A methionine lies among the phenylalanines of a helical stretch near the C-terminus of the target, an LLM class flavin-dependent oxidoreductase from Alphaproteobacteria. Together with a neighbouring β-strand and several charged loops, these residues make up the site examined here.

The target sequence was: MPIASGRTIDMMAQYGLKAMVTLNGEKILDDVVRAFHDACHRHNRPTQLGEDMIWGAGVHLAETQEEAIRRLEPSHDERYKWFAPFGFVRYADEQGRTWGTPGAPSTVPTLREGVKQKAWFCGPAKEVIEGIKSIEARYPGLEDFMIHWAEGLPPHDFIEQLRWFAREVMPAFNRG

The starting design, a 73-residue minibinder, had the sequence: MKKGLNFIFPFKDKNGKEFPITLYNKNGKLKYLPLGEPEAPKDYKEALKLAKKIAKELMKENPDYTGYKIILI

Predicted structure:
Amino acid sequence: MPIASGRTIDMMAQYGLKAMVTLNGEKILDDVVRAFHDACHRHNRPTQLGEDMIWGAGVHLAETQEEAIRRLEPSHDERYKWFAPFGFVRYADEQGRTWGTPGAPSTVPTLREGVKQKAWFCGPAKEVIEGIKSIEARYPGLEDFMIHWAEGLPPHDFIEQLRWFAREVMPAFNRG
Amino acid sequence: MKKGLNFIFPFKDKNGKEFPITLYNKNGKLKYLPLGEPEAPKDYKEALKLAKKIAKELMKENPDYTGYKIILI
Repeated sequence: MPIASGRTIDMMAQYGLKAMVTLNGEKILDDVVRAFHDACHRHNRPTQLGEDMIWGAGVHLAETQEEAIRRLEPSHDERYKWFAPFGFVRYADEQGRTWGTPGAPSTVPTLREGVKQKAWFCGPAKEVIEGIKSIEARYPGLEDFMIHWAEGLPPHDFIEQLRWFAREVMPAFNRG
Repeated sequence: MKKGLNFIFPFKDKNGKEFPITLYNKNGKLKYLPLGEPEAPKDYKEALKLAKKIAKELMKENPDYTGYKIILI
């Protein structure tokens, strides 16, 4: 279940449910991870940071980051206009404010901002691996990653992205 | 140290229905997932069969992933 409020965070911790946080910028992700961790401890469920959480981010593989962004940017930016008023996709400004909240800038965040804030990983497999690992390293208890694909991909391109990710990205996360 | 990362793939079947596929890393511990499988719609059997086929294909290409679960969201 996506986490929308402090009461939702507390309920998930109380009932021992996995908390899901997806498509948020890394600052907002960190706030949610720490809030869930603290809530778990308040309910006598001591956890590591990221434990019992599902973290999700967008992924679009291409030969270069610029190619991935160019292909995805129109779809992302149009759909963000639709999702952002409901708080489903949140990027923070430099002051930690989420677009659409009181006092926040009026500019609509772009895919490039999402990539900058690690809500999307776009590019060749090596860069996607490095991006996911940079988040994974912060949260020693994190075990689950959900991949969000570009909306509007034809079915065969979606399957190709899925197979490409499984072939070129997943092996980097199993080094033991 | 790190037990590897489980991956959740938002899989689409041939009819456009979405069924998340979770692949479990061999070094990870299988824990219950709160996003469990609800009562299936009546065409669930065909969609599940396709999702299982895809999961097995992915595991063939990545033999360090030895378990899977399909979760309806």

Every structure and binding outcome described here was predicted by computation, and none was measured. All mutations were made in the binder, and each mutant was built on and compared with the best design so far, termed the current lead. At first this was the starting design, which could not be placed on the target with confidence.

Relative to the current lead, the mutant carrying Asn25→Asp and Met59→Gln was predicted to bind worse. One mutation put a negative charge in a loop, and the other made a position in the first helix more polar. Neither design had a reliable binding geometry, so no contact could explain the difference, and the mutant was set aside.

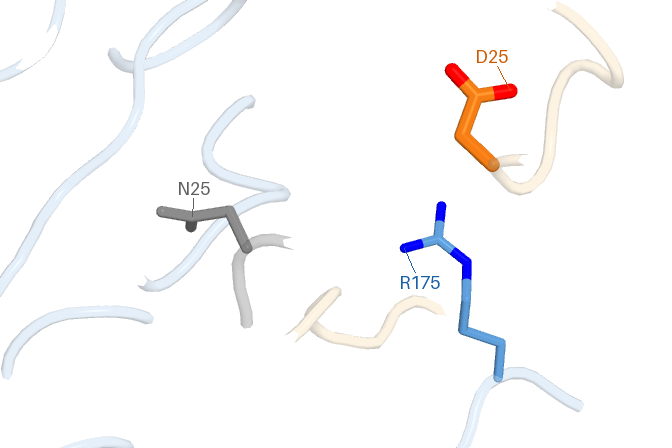
Asn25→Asp and target Arg175, with the old binder laid onto the new pose; the old side chain is gray, the new one orange and the target residue blue. Dashes in these pictures mark polar contacts in a single prediction; the text goes by what most predictions agree on, which may be fewer bonds.

Evaluation of Lys2→Trp and Pro10→Tyr against the target placed the mutant below the current lead in predicted binding. Large aromatic side chains can bury considerable surface, but adding them to the N-terminal loop and first strand left the binder's position unresolved. The starting design was retained.

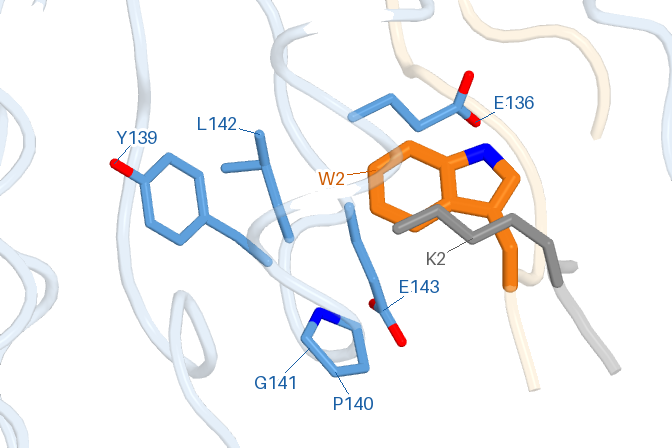
Lys2→Trp with target Glu136 and the segment from Tyr139 to Glu143.

The binder was next altered by Pro20→Leu and Asn62→Ala, and its predicted grip on the target tightened greatly. A defined complex emerged, in which Ala62, in the loop after the binder's helix, rested against target Ala166 and Met170. A small nonpolar side chain plausibly suited this patch better than an amide needing hydrogen-bond partners. Leu20 only grazed target Met146, although removing a proline may have regularised the binder's second strand. The two effects could not be separated, and both mutations were carried forward.

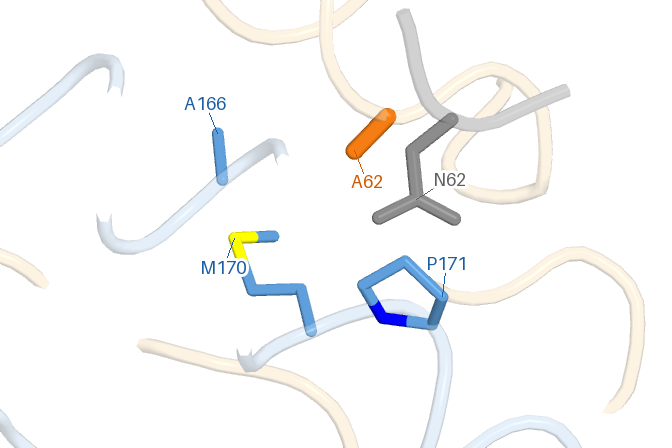
Asn62→Ala with target Ala166, Met170 and Pro171.

Given Asn6→Val, Phe7→Ile, Phe9→Leu and Glu61→Tyr, the mutant was expected to fall far short of the current lead in binding. In the lead, the binder's first strand paired with the target's strand: Asn6 made backbone hydrogen bonds to target Glu143 and Phe145, and also bonded to Asp144. Binder Phe7 and Phe9 shared target Ile147, Phe165 and Met170, with Phe7 also reaching Phe145 and Phe173, and Phe9 reaching Trp149. From the binder's helix, Glu61 formed a salt bridge with target Arg167. The mutant had no dependable placement, possibly because smaller side chains underfilled the hydrophobic surface while the charge pair was also lost.

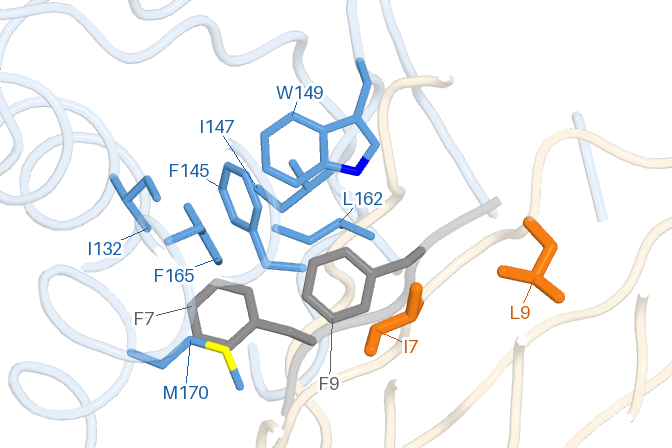
Phe7→Ile and Phe9→Leu laid onto the earlier design's pose, with target residues including Phe145, Ile147, Trp149, Phe165 and Met170.

Compared with the current lead, the combination of Leu5→His, Asn25→Met, Asn27→Leu and Glu57→Trp was predicted to bind far worse. His5 kept several of the leucine's neighbours and hydrogen-bonded to target Glu136. However, the binder lost the loop hydrogen bonds from Asn25 to the backbone of target Phe173 and from Asn27 to target Asn174. In the helix, Trp57 lay against target Ile159, Leu162 and Arg163, where the glutamate had made a salt bridge to Arg163. The added packing apparently did not repay the polar interactions given up.

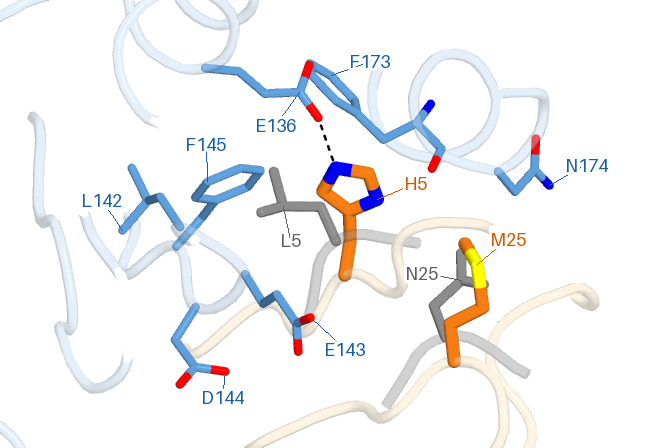
Leu5→His and Asn25→Met with target residues including Glu136, Phe145, Phe173 and Asn174.

Modelling of Leu5→Trp, Pro10→Ser, Lys29→Glu and Glu61→Gln ranked the mutant far below the current lead. Trp5 reached target Trp55 and kept the backbone bond to Phe173, but the binder shifted. Ser10 gave up the proline's packing against target Met146, and Gln61 stayed beside target Arg167 without a salt bridge. Loop residue 29 lost contact with target Glu143, as might follow from bringing like charges together. Any of these changes could have contributed.

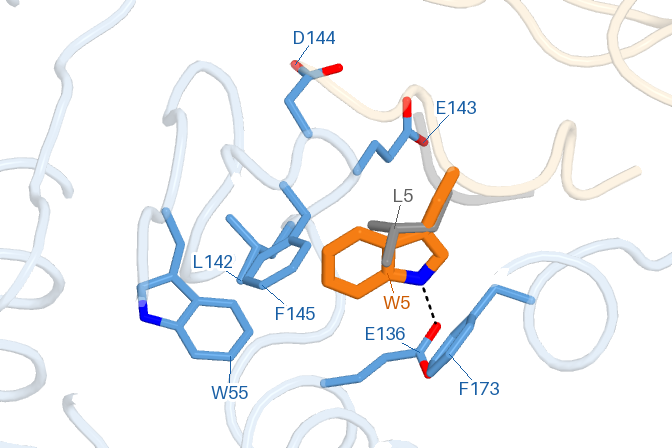
Leu5→Trp with target residues including Trp55, Glu136, Phe145 and Phe173.

When the binder was altered by Lys26→Pro, Glu61→Ala, Asp64→Asn and Tyr65→Phe, its modelled hold loosened sharply. Residue 26 only brushed target Asn174 in either form. Ala61, short and uncharged, lost the salt bridge and scarcely reached the target helix. In the following binder loop, Asn64 and Phe65 preserved their packing but lost hydrogen bonds to target Asn174 and the Met170 backbone, respectively. This suggested that similar shape was not enough where a carboxylate or hydroxyl had a partner.

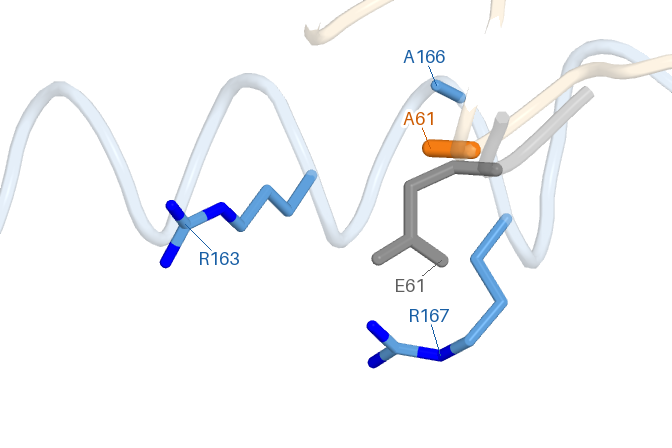
Glu61→Ala with target Arg163, Ala166 and Arg167.

With Asn25→Arg, Lys26→Glu, Asn27→Lys and Tyr65→Phe, the mutant was expected to trail the current lead by a wide margin. Arg25 still touched target Asn174 but no longer bonded to the Phe173 backbone, while Glu26 and Lys27 found no lasting partner. Phe65 again lacked the hydroxyl needed to bond to the backbone of target Met170. The likeliest cost was a thinner hydrogen-bond network around the target's C-terminal segment.

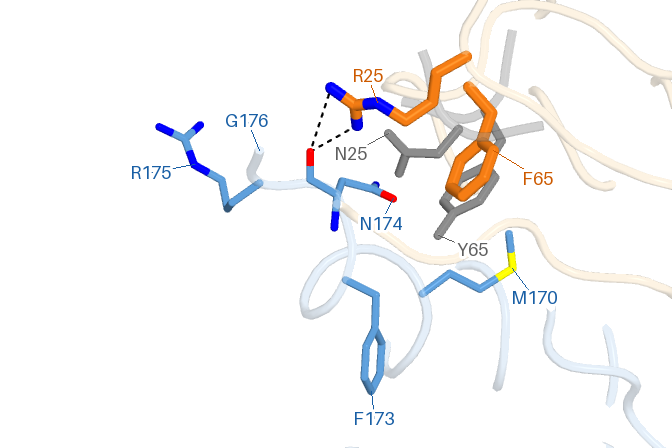
Asn25→Arg and Tyr65→Phe with target Met170 and the segment from Phe173 to Gly176.

Relative to the current lead, Phe7→Ser with Phe11→Ser gave much weaker predicted binding. Both mutations removed rings from the first strand. Ser7 left the hydrophobic cluster and merely skimmed target Met146 and Trp149, and Ser11 lost contact with target Phe158. The binder moved, and its Leu5 lost packing against target Glu136, Glu143 and Asp144. Small polar side chains were presumably unable to anchor the strand on so nonpolar a surface.

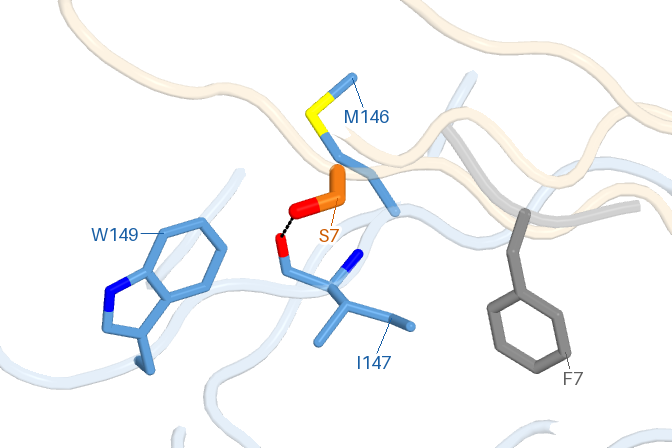
Phe7→Ser with target Met146, Ile147 and Trp149, the old binder being laid onto the new pose.

Assessment of Phe11→Leu, Glu18→Lys, Tyr24→Ser and Asn25→Asp placed the mutant above the current lead in predicted binding. Leu11, unlike serine, maintained the contact with target Phe158. Binder positions 18 and 24, in the second strand, had no stable target contact before or after. Asp25 exchanged the hydrogen bond to target Phe173 for one to the Arg175 backbone and formed a salt bridge with that arginine, which binder Met1 and Lys2 now also engaged. The charge pair was an attractive explanation, but it was not isolated, and the same mutation had brought no gain alongside Met59→Gln in the starting design. All four mutations passed into the new lead.

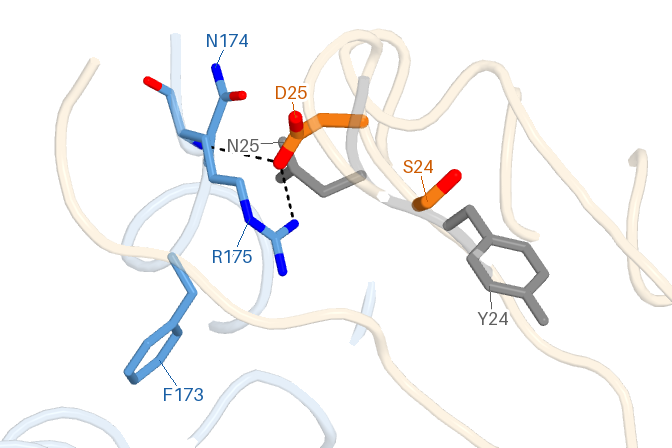
Asn25→Asp and Tyr24→Ser with target Phe173, Asn174 and Arg175.

This binder was then altered by Leu20→Tyr and Glu61→Lys, which greatly loosened its predicted grip. Tyr20 made fuller contact with target Met146 than the leucine had. Lys61, however, replaced the salt bridge with a positive charge near target Arg163 and Arg167, and binder Met1 and Lys2 released target Arg175. Repulsion from the arginine pair may have outweighed any benefit of the new ring.

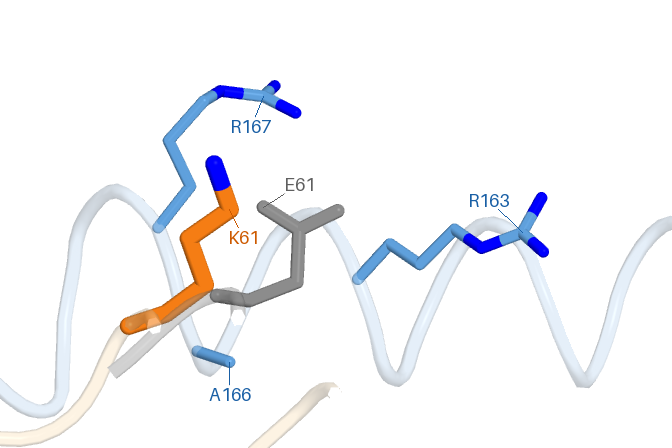
Glu61→Lys with target Arg163, Ala166 and Arg167.

Given Ala62→Pro and Asp64→Glu, the mutant was expected to bind far less well than the current lead. Ala62 had fitted against target Ala166 and Met170, and Asp64 had hydrogen-bonded to target Asn174, but the mutant could not be positioned reliably. Proline restricts the backbone and glutamate carries its charge farther out, so either might have disturbed this closely fitted loop.

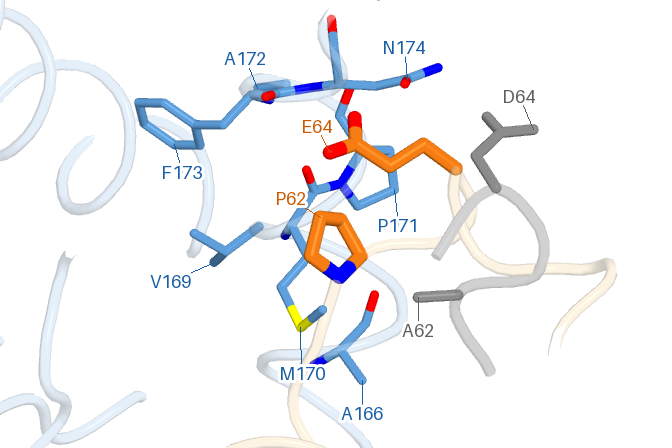
Ala62→Pro and Asp64→Glu laid onto the earlier design's pose, with target Ala166 and the segment from Val169 to Asn174.

Against the current lead, the pairing of Leu5→Phe and Leu23→Glu was predicted to bind much more weakly. Leu5 had lain among target Glu136, Leu142, Glu143 and Phe173, and Leu23, in the second strand, against target Met170. No trustworthy complex remained. Burying a carboxylate beside the methionine could have been costly, although a contribution from the bulkier residue 5 could not be excluded.

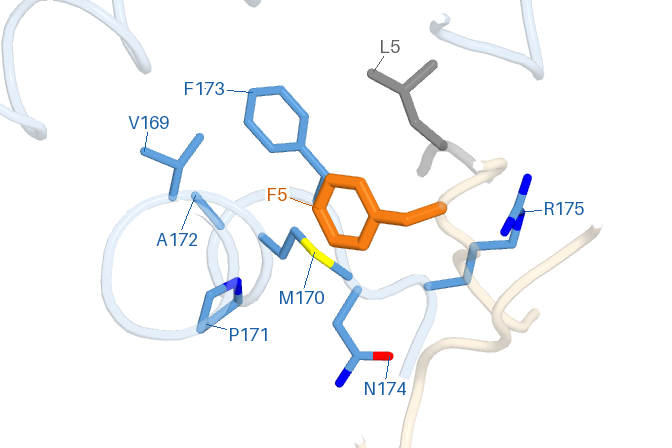
Leu5→Phe laid onto the earlier design's pose, with the target segment from Val169 to Arg175.

The calculation for Met1→Gln, Gly4→Glu, Phe7→Ile and Phe9→Val put the mutant far below the current lead. Binder Met1 and the backbone of Gly4 had both contacted target Arg175, while the two phenylalanines had covered the hydrophobic centre of the site. The binding geometry again became uncertain. Isoleucine and valine favour strands, but they probably could not supply the reach and broad faces of the aromatic rings.

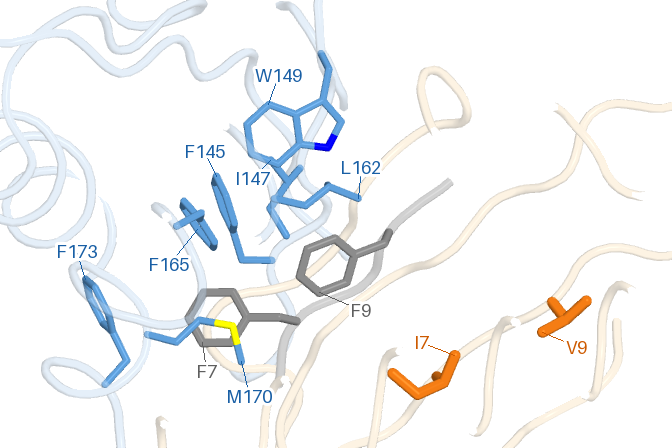
Phe7→Ile and Phe9→Val laid onto the earlier design's pose, with target residues including Phe145, Ile147, Trp149, Phe165 and Met170.

Altering the binder by Lys3→Pro, Leu58→Phe, Glu61→Phe and Tyr65→Phe weakened its computed hold severely. Lys3 had hydrogen-bonded to the backbone of target Tyr139, Pro140 and Leu142, a role for which proline has no donor. Leu58 had sat against target Leu162 and Ala166, where a ring may have been too large. The Glu61 charge and Tyr65 hydroxyl were removed as well, and without a well-defined complex the loss could not be apportioned.

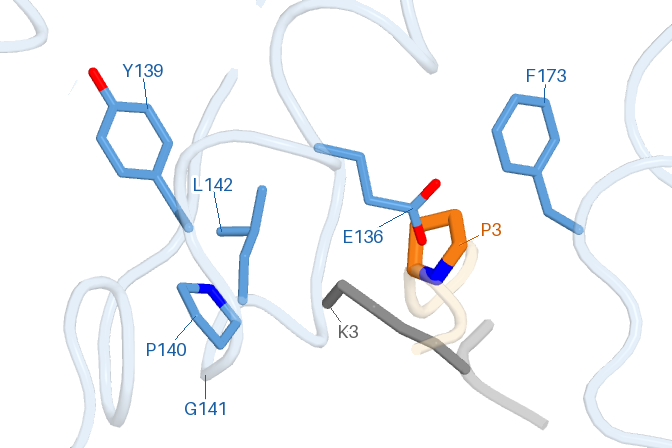
Lys3→Pro laid onto the earlier design's pose, with target Glu136, Tyr139 to Leu142, and Phe173.

With Lys2→Glu and Lys3→Glu, the mutant was expected to fall far behind the current lead. Lys2 had paired through its backbone with target Arg175, and Lys3 had lain against target Glu136 and Pro140 while bonding to the adjacent backbone. The double charge reversal left no credible placement, consistent with repulsion from a region rich in carboxylates and backbone carbonyls.

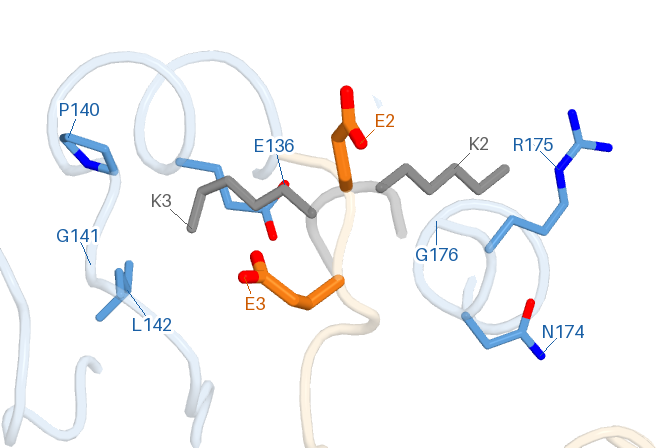
Lys2→Glu and Lys3→Glu with target residues including Glu136, Pro140, Leu142 and Arg175.

Relative to the current lead, Leu5→Tyr with Asp25→Asn was predicted to bind about equally well. Tyr5 lost the backbone bond to target Phe173 but gained a hydrogen bond to Glu136 and packing against Phe145 and Asn174. Asn25 made only glancing contacts, and target Arg175 lost both its salt bridge and its contacts with binder Met1 and Lys2. Gains at position 5 may have offset these losses, or the salt bridge may have mattered less than it appeared to. The lead was left unchanged.

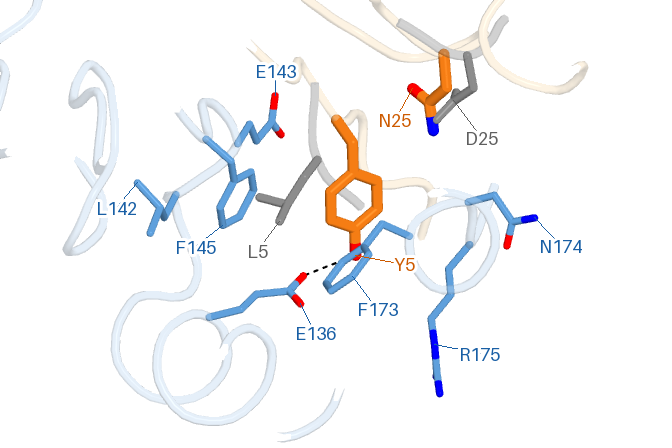
Leu5→Tyr and Asp25→Asn with target residues including Glu136, Phe145, Phe173, Asn174 and Arg175.

The best design overall thus combined Pro20→Leu and Asn62→Ala with Phe11→Leu, Glu18→Lys, Tyr24→Ser and Asn25→Asp. It was predicted to bind far better than the starting design, through a confidently modelled interface.

Its sequence was: MKKGLNFIFPLKDKNGKKFLITLSDKNGKLKYLPLGEPEAPKDYKEALKLAKKIAKELMKEAPDYTGYKIILI

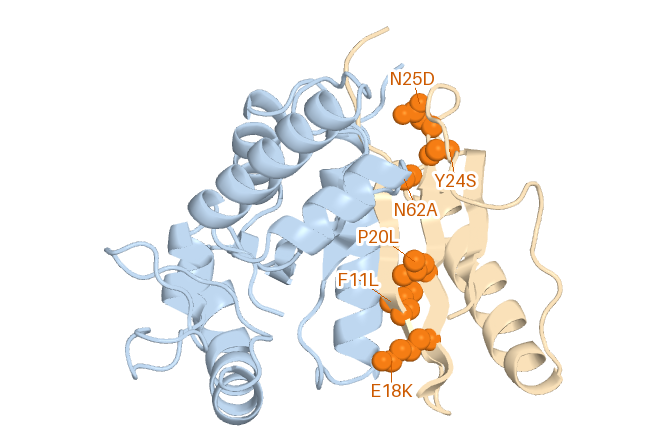
The final complex, with the target in pale blue, the binder in pale orange and the side chains that differ from the start as orange spheres.

Taken together, the predictions favoured a binder that paired its first strand with the target's, through the backbones of Asn6 and Ile8, and presented aromatic rings at positions 7 and 9 to the surface around target Ile147, Phe165 and Met170. Leucine sufficed at binder position 11, and Leu23, Leu58 and a small Ala62 completed the nonpolar face. The largest gain came when that alanine arrived together with the replacement of Pro20. Position 5 accommodated leucine or, in one pairing, tyrosine.

Around this core, the predictions favoured acidic residues at binder positions 57 and 61, opposite target Arg163 and Arg167, lysines at positions 2 and 3, and hydrogen-bonding side chains at positions 25, 64 and 65 along the target's C-terminal segment. They disfavoured designs that shrank the central rings, placed a charge beside target Met170, made the binder's N-terminus acidic, put proline in the contacting loops, or removed the Glu61 carboxylate or Tyr65 hydroxyl. Because every mutant carried several mutations, each of these preferences remained an inference from combinations.